# Side chain choices in a nanobody against a DsbA-like protein

A cysteine marks this binding site, the first in the CXXC motif typical of thioredoxin folds. It belongs to the target, a bacterial DSBA-like thioredoxin domain-containing protein, and the binder is a 125-residue nanobody. Every structure and outcome here is computed, with no measurement behind it.

Target sequence: MTTEGKTSKVKPQLRLTLFTDYICPFCYIGDLRLQQLRQEYDVLVNFRFIEIHPETPVQGTTVDTLNYSDEKWQDMMDGLMEKAEEEGVELAPVHQLANSHQALLLAEAVKKEGREIFYRLNQTLYEEYFVAGRNIGDVEVLKNIAEASGASDEVVNRAWTDPEVEYTLKMNMQMAVKAGVTGTPTFFIGQQHLTGAVSLTSLQQAAEITVS

Starting nanobody: QVQLQESGGGLVQAGGSLRLSCTTSGFDSYVIYDSWFRQAPGEEREFVGEILIGTDVTRYADSVKGRFTISRDNAKNTFYLQMNSLKTEDTAVYYCARLVMVLQPFFFRYQYDPWGQGTQVTVSS

Folding the sequences together gives this model.
Amino acid sequence: MTTEGKTSKVKPQLRLTLFTDYICPFCYIGDLRLQQLRQEYDVLVNFRFIEIHPETPVQGTTVDTLNYSDEKWQDMMDGLMEKAEEEGVELAPVHQLANSHQALLLAEAVKKEGREIFYRLNQTLYEEYFVAGRNIGDVEVLKNIAEASGASDEVVNRAWTDPEVEYTLKMNMQMAVKAGVTGTPTFFIGQQHLTGAVSLTSLQQAAEITVS
Amino acid sequence: QVQLQESGGGLVQAGGSLRLSCTTSGFDSYVIYDSWFRQAPGEEREFVGEILIGTDVTRYADSVKGRFTISRDNAKNTFYLQMNSLKTEDTAVYYCARLVMVLQPFFFRYQYDPWGQGTQVTVSS
Repeated sequence: MTTEGKTSKVKPQLRLTLFTDYICPFCYIGDLRLQQLRQEYDVLVNFRFIEIHPETPVQGTTVDTLNYSDEKWQDMMDGLMEKAEEEGVELAPVHQLANSHQALLLAEAVKKEGREIFYRLNQTLYEEYFVAGRNIGDVEVLKNIAEASGASDEVVNRAWTDPEVEYTLKMNMQMAVKAGVTGTPTFFIGQQHLTGAVSLTSLQQAAEITVS
Repeated sequence: QVQLQESGGGLVQAGGSLRLSCTTSGFDSYVIYDSWFRQAPGEEREFVGEILIGTDVTRYADSVKGRFTISRDNAKNTFYLQMNSLKTEDTAVYYCARLVMVLQPFFFRYQYDPWGQGTQVTVSS
């Protein structure tokens, strides 16, 4: 957008829709790559939270309940660790699967606190889960994350008591079905839809097409 | 392990009304919609309507809009198809089905599973 040899403080605006769940490690990789894309664009993300493992007990479970062969699981973990290394992140060992329901409700509600607080919450949720190994299905863990992010007690309480927040998650799933979403993360950027932890180059290409 | 059972089919005069019920039992997967389909002799199974689980949001095929209504009674694990202003072309075997998300880590697909065995609705002129 900016011309060579000039300093520009205005980035072109890029609107995109992202279907995502905090328990998905590839969603974390995608989020890190979006942060890099923000160096070039003013990225406005419509976060569509969906719950990809709603059957998970509220206390969580182990990843062996996902019923993958050891070989297929190892292939996925190798690919994940490679992508994490590209982004400069050291993930905790992936041994547990949290129930993300309460975390998704919290994130949805905190959108009303504005981008800065929501962005800190979003990043802290991923870091506490994938880097620190904490259980983001645990309401006390979530309260600590929200406090650290600057979210008000009123908004945090509303996340888990206001039925409109729950309704929004259900509408997100309906939208995912209509749009043919079959995995997380899924990005809709202009007319393009990109599934998975796509490369920064892929995000940049989709952004360039959409903005021009 | 989830099983669906339709009831309430039968013979009805054109212009009449009929209510179908679908009762669920067994273990649930992640369910998105409770849905109704129908199949007339020699035709493909066609979508009739559905309700988004946990809400009152419904969607209907154009051929039945304004005449058919879907509702759910969570206490009874039952959902309904209220059919009004019936026409002879509504004659079909009616099936209930659930749209579920079938999970594989971080990927999924949507499928209707399970299906009921069907109940005959015959609309006479």

Residues are numbered sequentially along each chain, not by an antibody scheme. Each variant is made from and compared with the reference, the best design so far.

## F106V and F108I

In the binder's CDR3, F106 rests against target C24, P25, F26 and M76, and F108 against I50, I52, V181, T182 and G183. Their backbones hydrogen-bond to target T184 and T182, respectively. What do F106V and F108I together do to binding?

Predicted binding is greatly impaired, and the starting design remains the reference. The variant has no reliable placement on the target. Smaller, branched side chains may fill the site poorly, though neither substitution can be blamed alone.

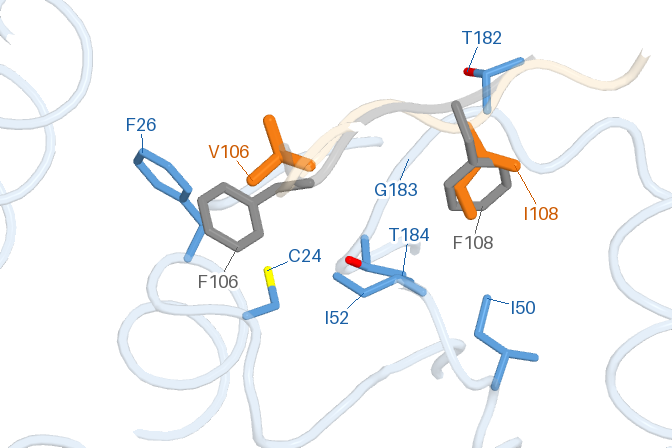
F106V and F108I, with old side chains in gray, new ones in orange, and target C24, F26, I50, I52 and T182 to T184 in blue. Here and below, any dashes link polar atoms that lie close in one sampled model; the text goes by what most predictions agree on, which may be fewer bonds.

## G54A

The binder's G54, in CDR2, only grazes target K170. Does G54A affect binding?

It seems to: modelled binding weakens sharply, and the pose becomes uncertain. So faint a contact does not explain this. The loop may need glycine's backbone freedom, or lack room for a side chain.

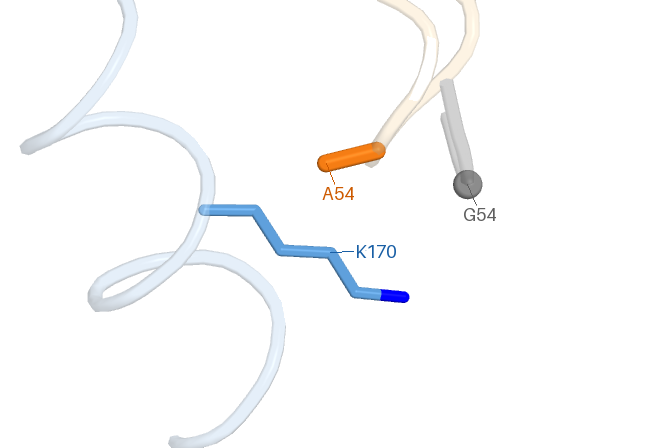
G54A beside target K170.

## F106D

Is binding impaired by F106D, which replaces the binder's ring against target C24, P25, F26 and M76 with aspartate?

Yes, it is predicted to be impaired. No dependable pose emerges, but a carboxylate would probably pay to shed its water among these largely nonpolar neighbours.

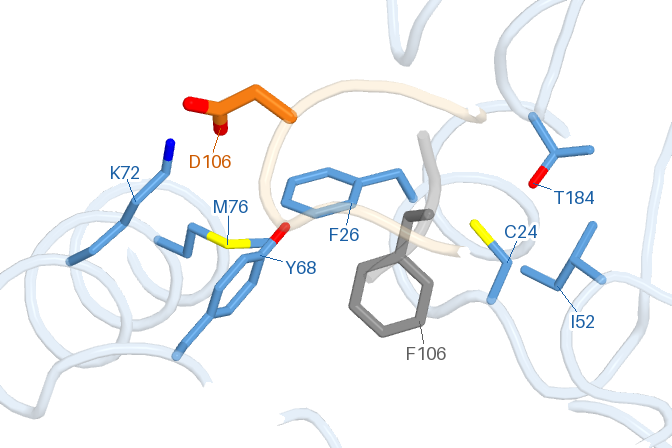
F106D laid onto the reference pose, with target C24, F26, I52, Y68, K72, M76 and T184.

## F108Y

The binder's F108 lies between target I50 and I52 and the loop from V181 to G183. Does F108Y push affinity up or down?

Far down, by prediction, leaving no trustworthy pose. Tyrosine adds only a hydroxyl, which suggests that this space is too tight or too nonpolar to take one.

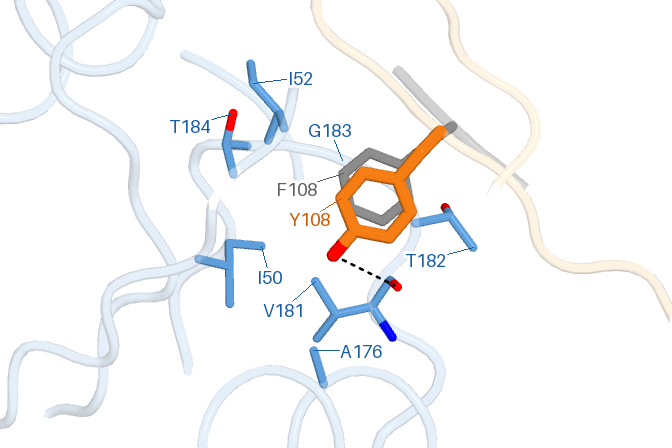
F108Y among target I50, I52, A176 and V181 to T184.

## T55E

The binder's T55, in CDR2, leans on the target's helical residues Y167 and K170. How does binding fare with T55E?

Computed binding is much worse, and the new contacts are uncertain. Glutamate might seem a natural partner for lysine, but compact threonine may fit against the helix better than a long, charged chain.

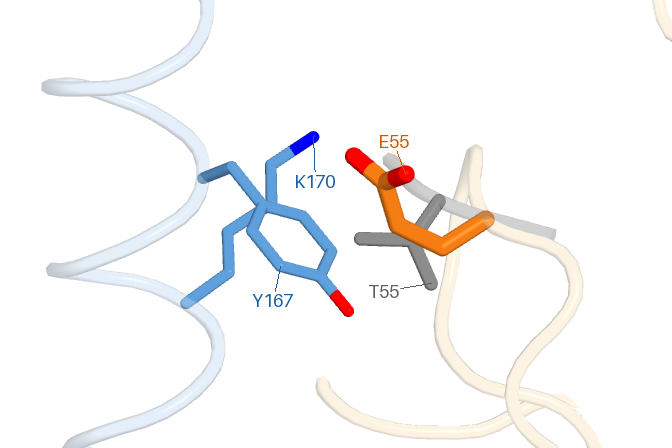
T55E with target Y167 and K170.

## Y30F and I53L

The binder's Y30, in CDR1, touches target P54 and M173, while its I53, in CDR2, brushes target K170. Do Y30F and I53L together affect binding?

They seem to: predicted binding weakens. The variant cannot be placed with confidence. One substitution removes a hydroxyl and the other moves a branch point, and this pairing cannot separate their effects.

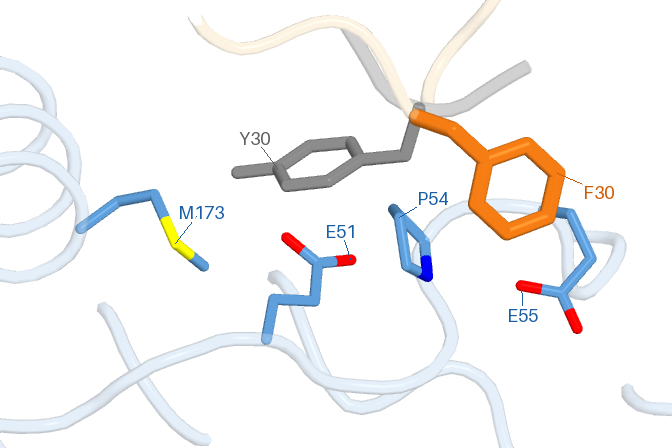
Y30F with target E51, P54, E55 and M173.

## G54W and M101L

The binder's G54 lies just within reach of target K170, and its M101, in CDR3, meets target I52 and M173. Is binding impaired by G54W with M101L?

Yes, severely in the prediction, with no convincing pose. Since even alanine fares badly at position 54, tryptophan is a plausible cause, but the leucine may also contribute.

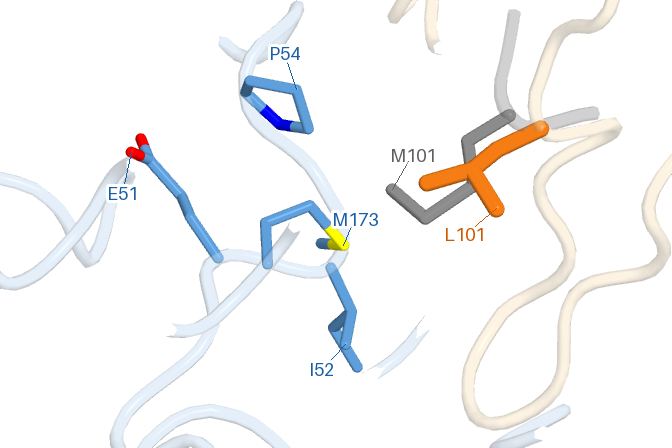
M101L with target E51, I52, P54 and M173.

## M101F

Which way does affinity move with M101F, which puts a ring in place of the binder's methionine against target I52 and M173?

Steeply down, as modelled. The pose is unresolved, so the reason is tentative: flexible methionine may follow a gap that a broad, rigid ring cannot.

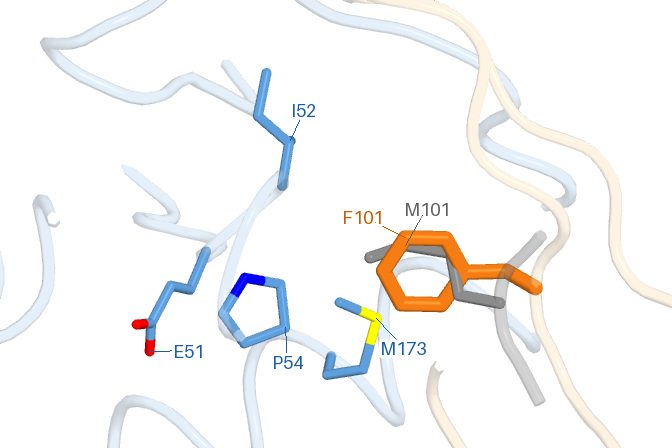
M101F with target E51, I52, P54 and M173.

## S29P

The binder's S29, in CDR1, makes no consistent contact with the target. What is the outcome of S29P?

Predicted binding is greatly improved, and this variant becomes the reference. P29 sits against target P54 and E55, and binder Y30 also reaches E55. Meanwhile, binder Y30, Q104 and P105 lose contact with target M173, Y68 and L66, respectively. Proline may help both by adding a packing surface and by restraining CDR1 in a suitable shape.

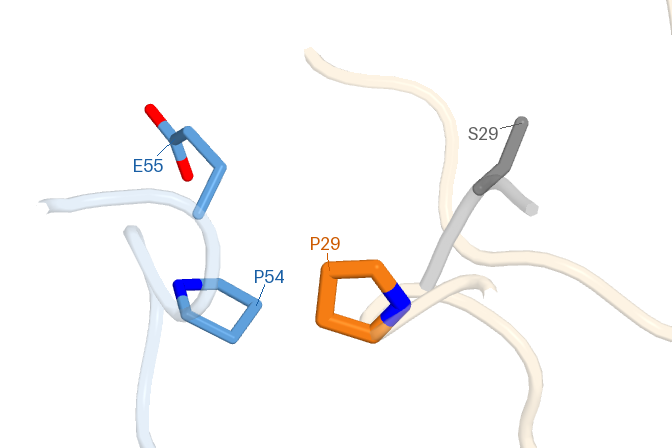
S29P near target P54 and E55, with the old binder laid onto the new pose.

## Y30N

The binder's Y30 now lies against target P54 and E55 and hydrogen-bonds to the latter. Does Y30N affect binding?

It doesn't appear to in the prediction, so the reference keeps tyrosine. N30 only skims those residues, while binder M101, Q104 and P105 pick up contacts with target P54, Y68 and L66, respectively. These may offset the loss, or the ring may contribute little.

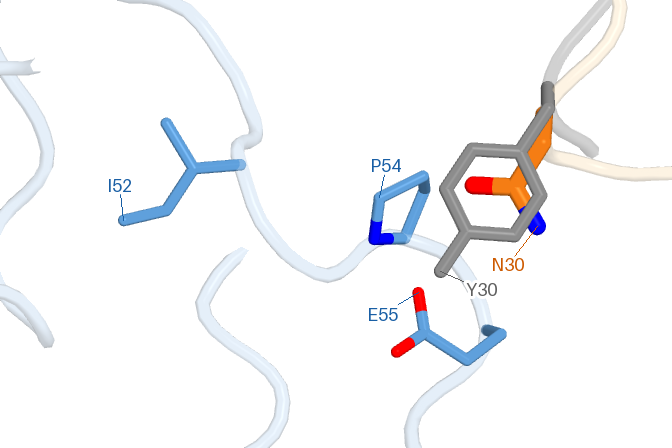
Y30N with target I52, P54 and E55.

## P105G and F107T

In the binder's CDR3, P105 rests on target Y68 and F107 hardly reaches target T182. Is binding impaired by P105G with F107T?

Not at all; predicted binding is greatly enhanced, and both substitutions join S29P in the reference. The G105 backbone hydrogen-bonds to target H53, and T107 lightly touches T182 and G183. Binder Q104 gains packing and a backbone hydrogen bond with target Y68, and binder F106 gains contact with C24.

Glycine offers flexibility and a backbone NH that proline lacks, which may let the loop settle closer. Threonine replaces a greasy ring that the target scarcely uses. Either or both could account for the gain.

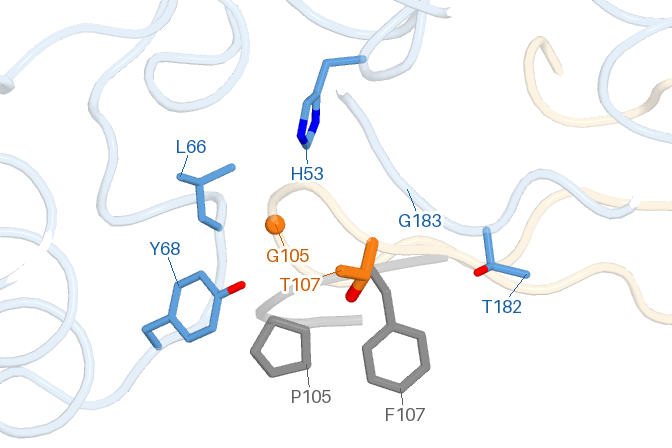
P105G and F107T near target H53, L66, Y68, T182 and G183, with the old binder laid onto the new pose.

## F108Y alongside G105 and T107

In the altered CDR3, F108 still contacts target I50, I52 and V181 to G183. Does F108Y push affinity up or down here?

Computed affinity falls a long way, and the pose is again unreliable. The same result in two backgrounds strengthens the inference that the hydroxyl itself is unwelcome.

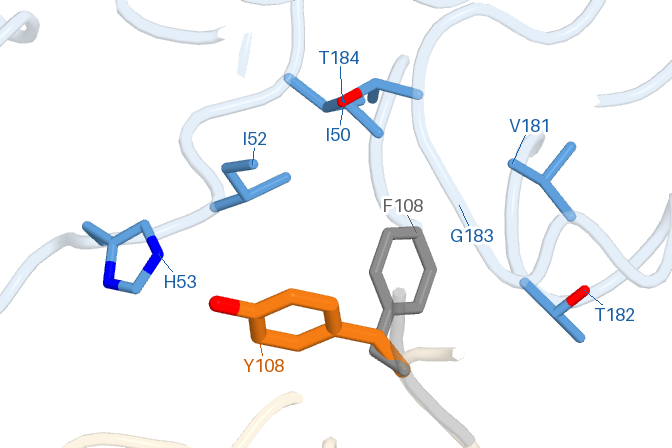
F108Y laid onto the reference pose, with target I50, I52, H53 and V181 to T184.

## Y110N

The binder's Y110, in CDR3, covers target V177 and V181 and hydrogen-bonds to the backbone of A176 and V181. What does Y110N do to binding?

Predicted binding is badly impaired. N110 makes only glancing contact with the valines, and the hydrogen bonds are gone. Asparagine is probably too short and polar to cover this patch and reach the backbone beyond it.

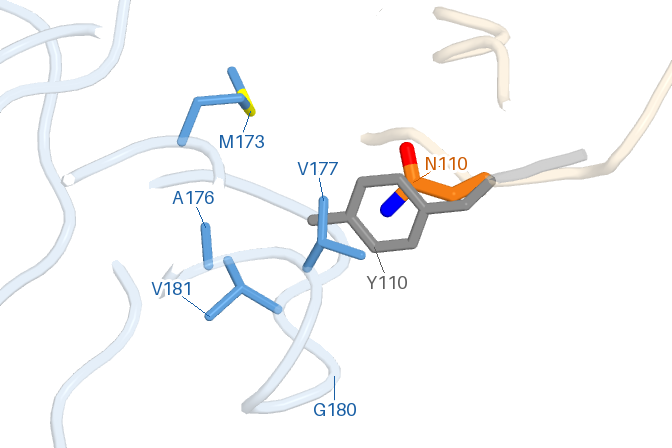
Y110N with target M173, A176, V177, G180 and V181.

## Y30F

The binder's Y30 sits against target P54 and E55. Does Y30F on its own affect binding?

Apparently not: modelled binding is about the same, and the reference stands. F30 keeps both contacts, so the hydroxyl looks dispensable. This casts suspicion on I53L in the earlier pair, although the background has since changed.

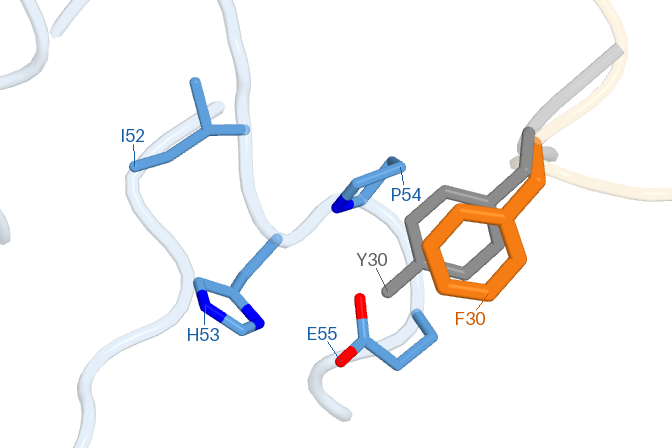
Y30F with target I52, H53, P54 and E55.

## L103V

The binder's L103, in CDR3, touches the target's loop residues I52 and H53. Is binding impaired by L103V?

No, it is predicted to improve, and L103V enters the reference. V103 keeps H53 but lets go of I52, while binder M101 gains contact with target M173. The shorter side chain may allow its neighbours to seat more comfortably.

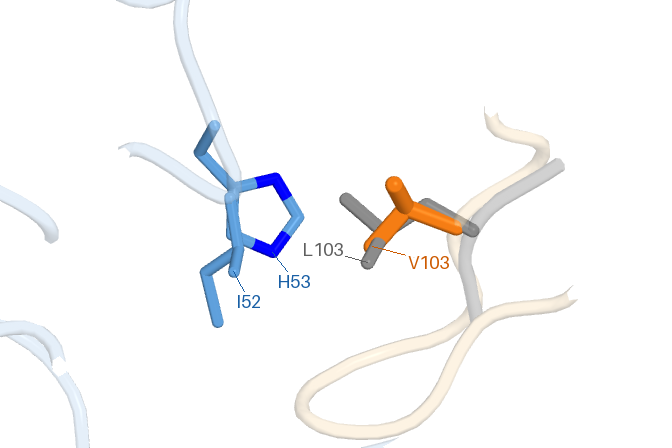
L103V with target I52 and H53.

## F106W

The binder's F106 now nestles among target I23, C24, P25, F26, I52, L66 and M76. Does F106W move affinity up or down?

In neither direction, the prediction suggests, so phenylalanine stays. W106 retains the contacts from I23 to F26, the one with L66 and the backbone bond to T184, while trading I52 and M76 for target L97. The site seems to accommodate a larger aromatic group without rewarding it.

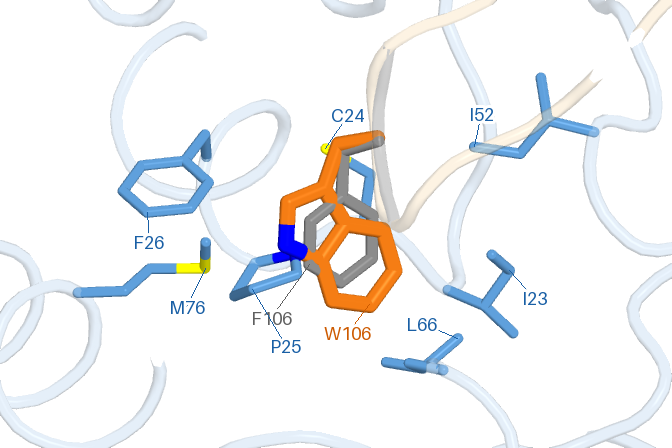
F106W among target I23, C24, P25, F26, I52, L66 and M76.

## The design with S29P, L103V, P105G and F107T

The best design overall carries these four substitutions. Its predicted binding is far better than that of the starting nanobody, and its interface is modelled with confidence.

Final sequence: QVQLQESGGGLVQAGGSLRLSCTTSGFDPYVIYDSWFRQAPGEEREFVGEILIGTDVTRYADSVKGRFTISRDNAKNTFYLQMNSLKTEDTAVYYCARLVMVVQGFTFRYQYDPWGQGTQVTVSS

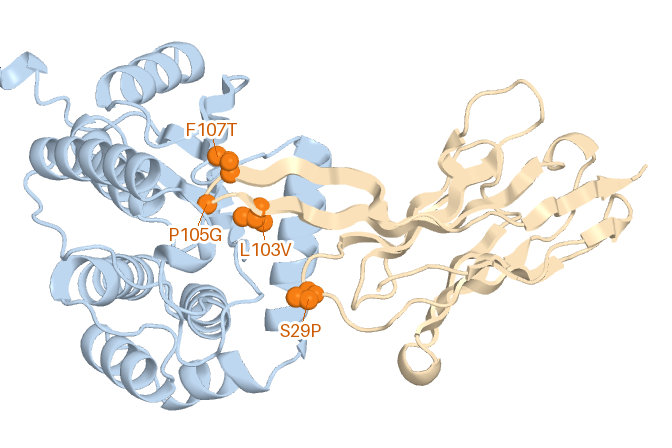
The final complex, with the target pale blue, the binder pale orange and the side chains that differ from the start as orange spheres.

## What does this target want from a binder?

The predictions favor an interface carried by three aromatic residues in CDR3. Binder position 106 takes phenylalanine or tryptophan beside the target's cysteine motif, and 108 prefers phenylalanine between two target loops. Both also pair with the target's backbone, at T184 and T182. Tyrosine at 110 combines packing on valines with hydrogen bonding to backbone.

Around this core, they favor valine at binder position 103, glycine at 105 together with threonine at 107, and methionine at 101. In CDR1, proline is preferred at 29, while 30 accepts tyrosine, phenylalanine or asparagine. In CDR2, the small G54 and T55 are best kept. Binder I32, Y33, L52, V57 and L99 also meet the target's helix between Y167 and V177, but no variant tests them.

The predictions argue against aspartate at 106, a hydroxyl on the ring at 108, a short polar residue at 110, phenylalanine at 101, glutamate at 55 and added bulk at 54.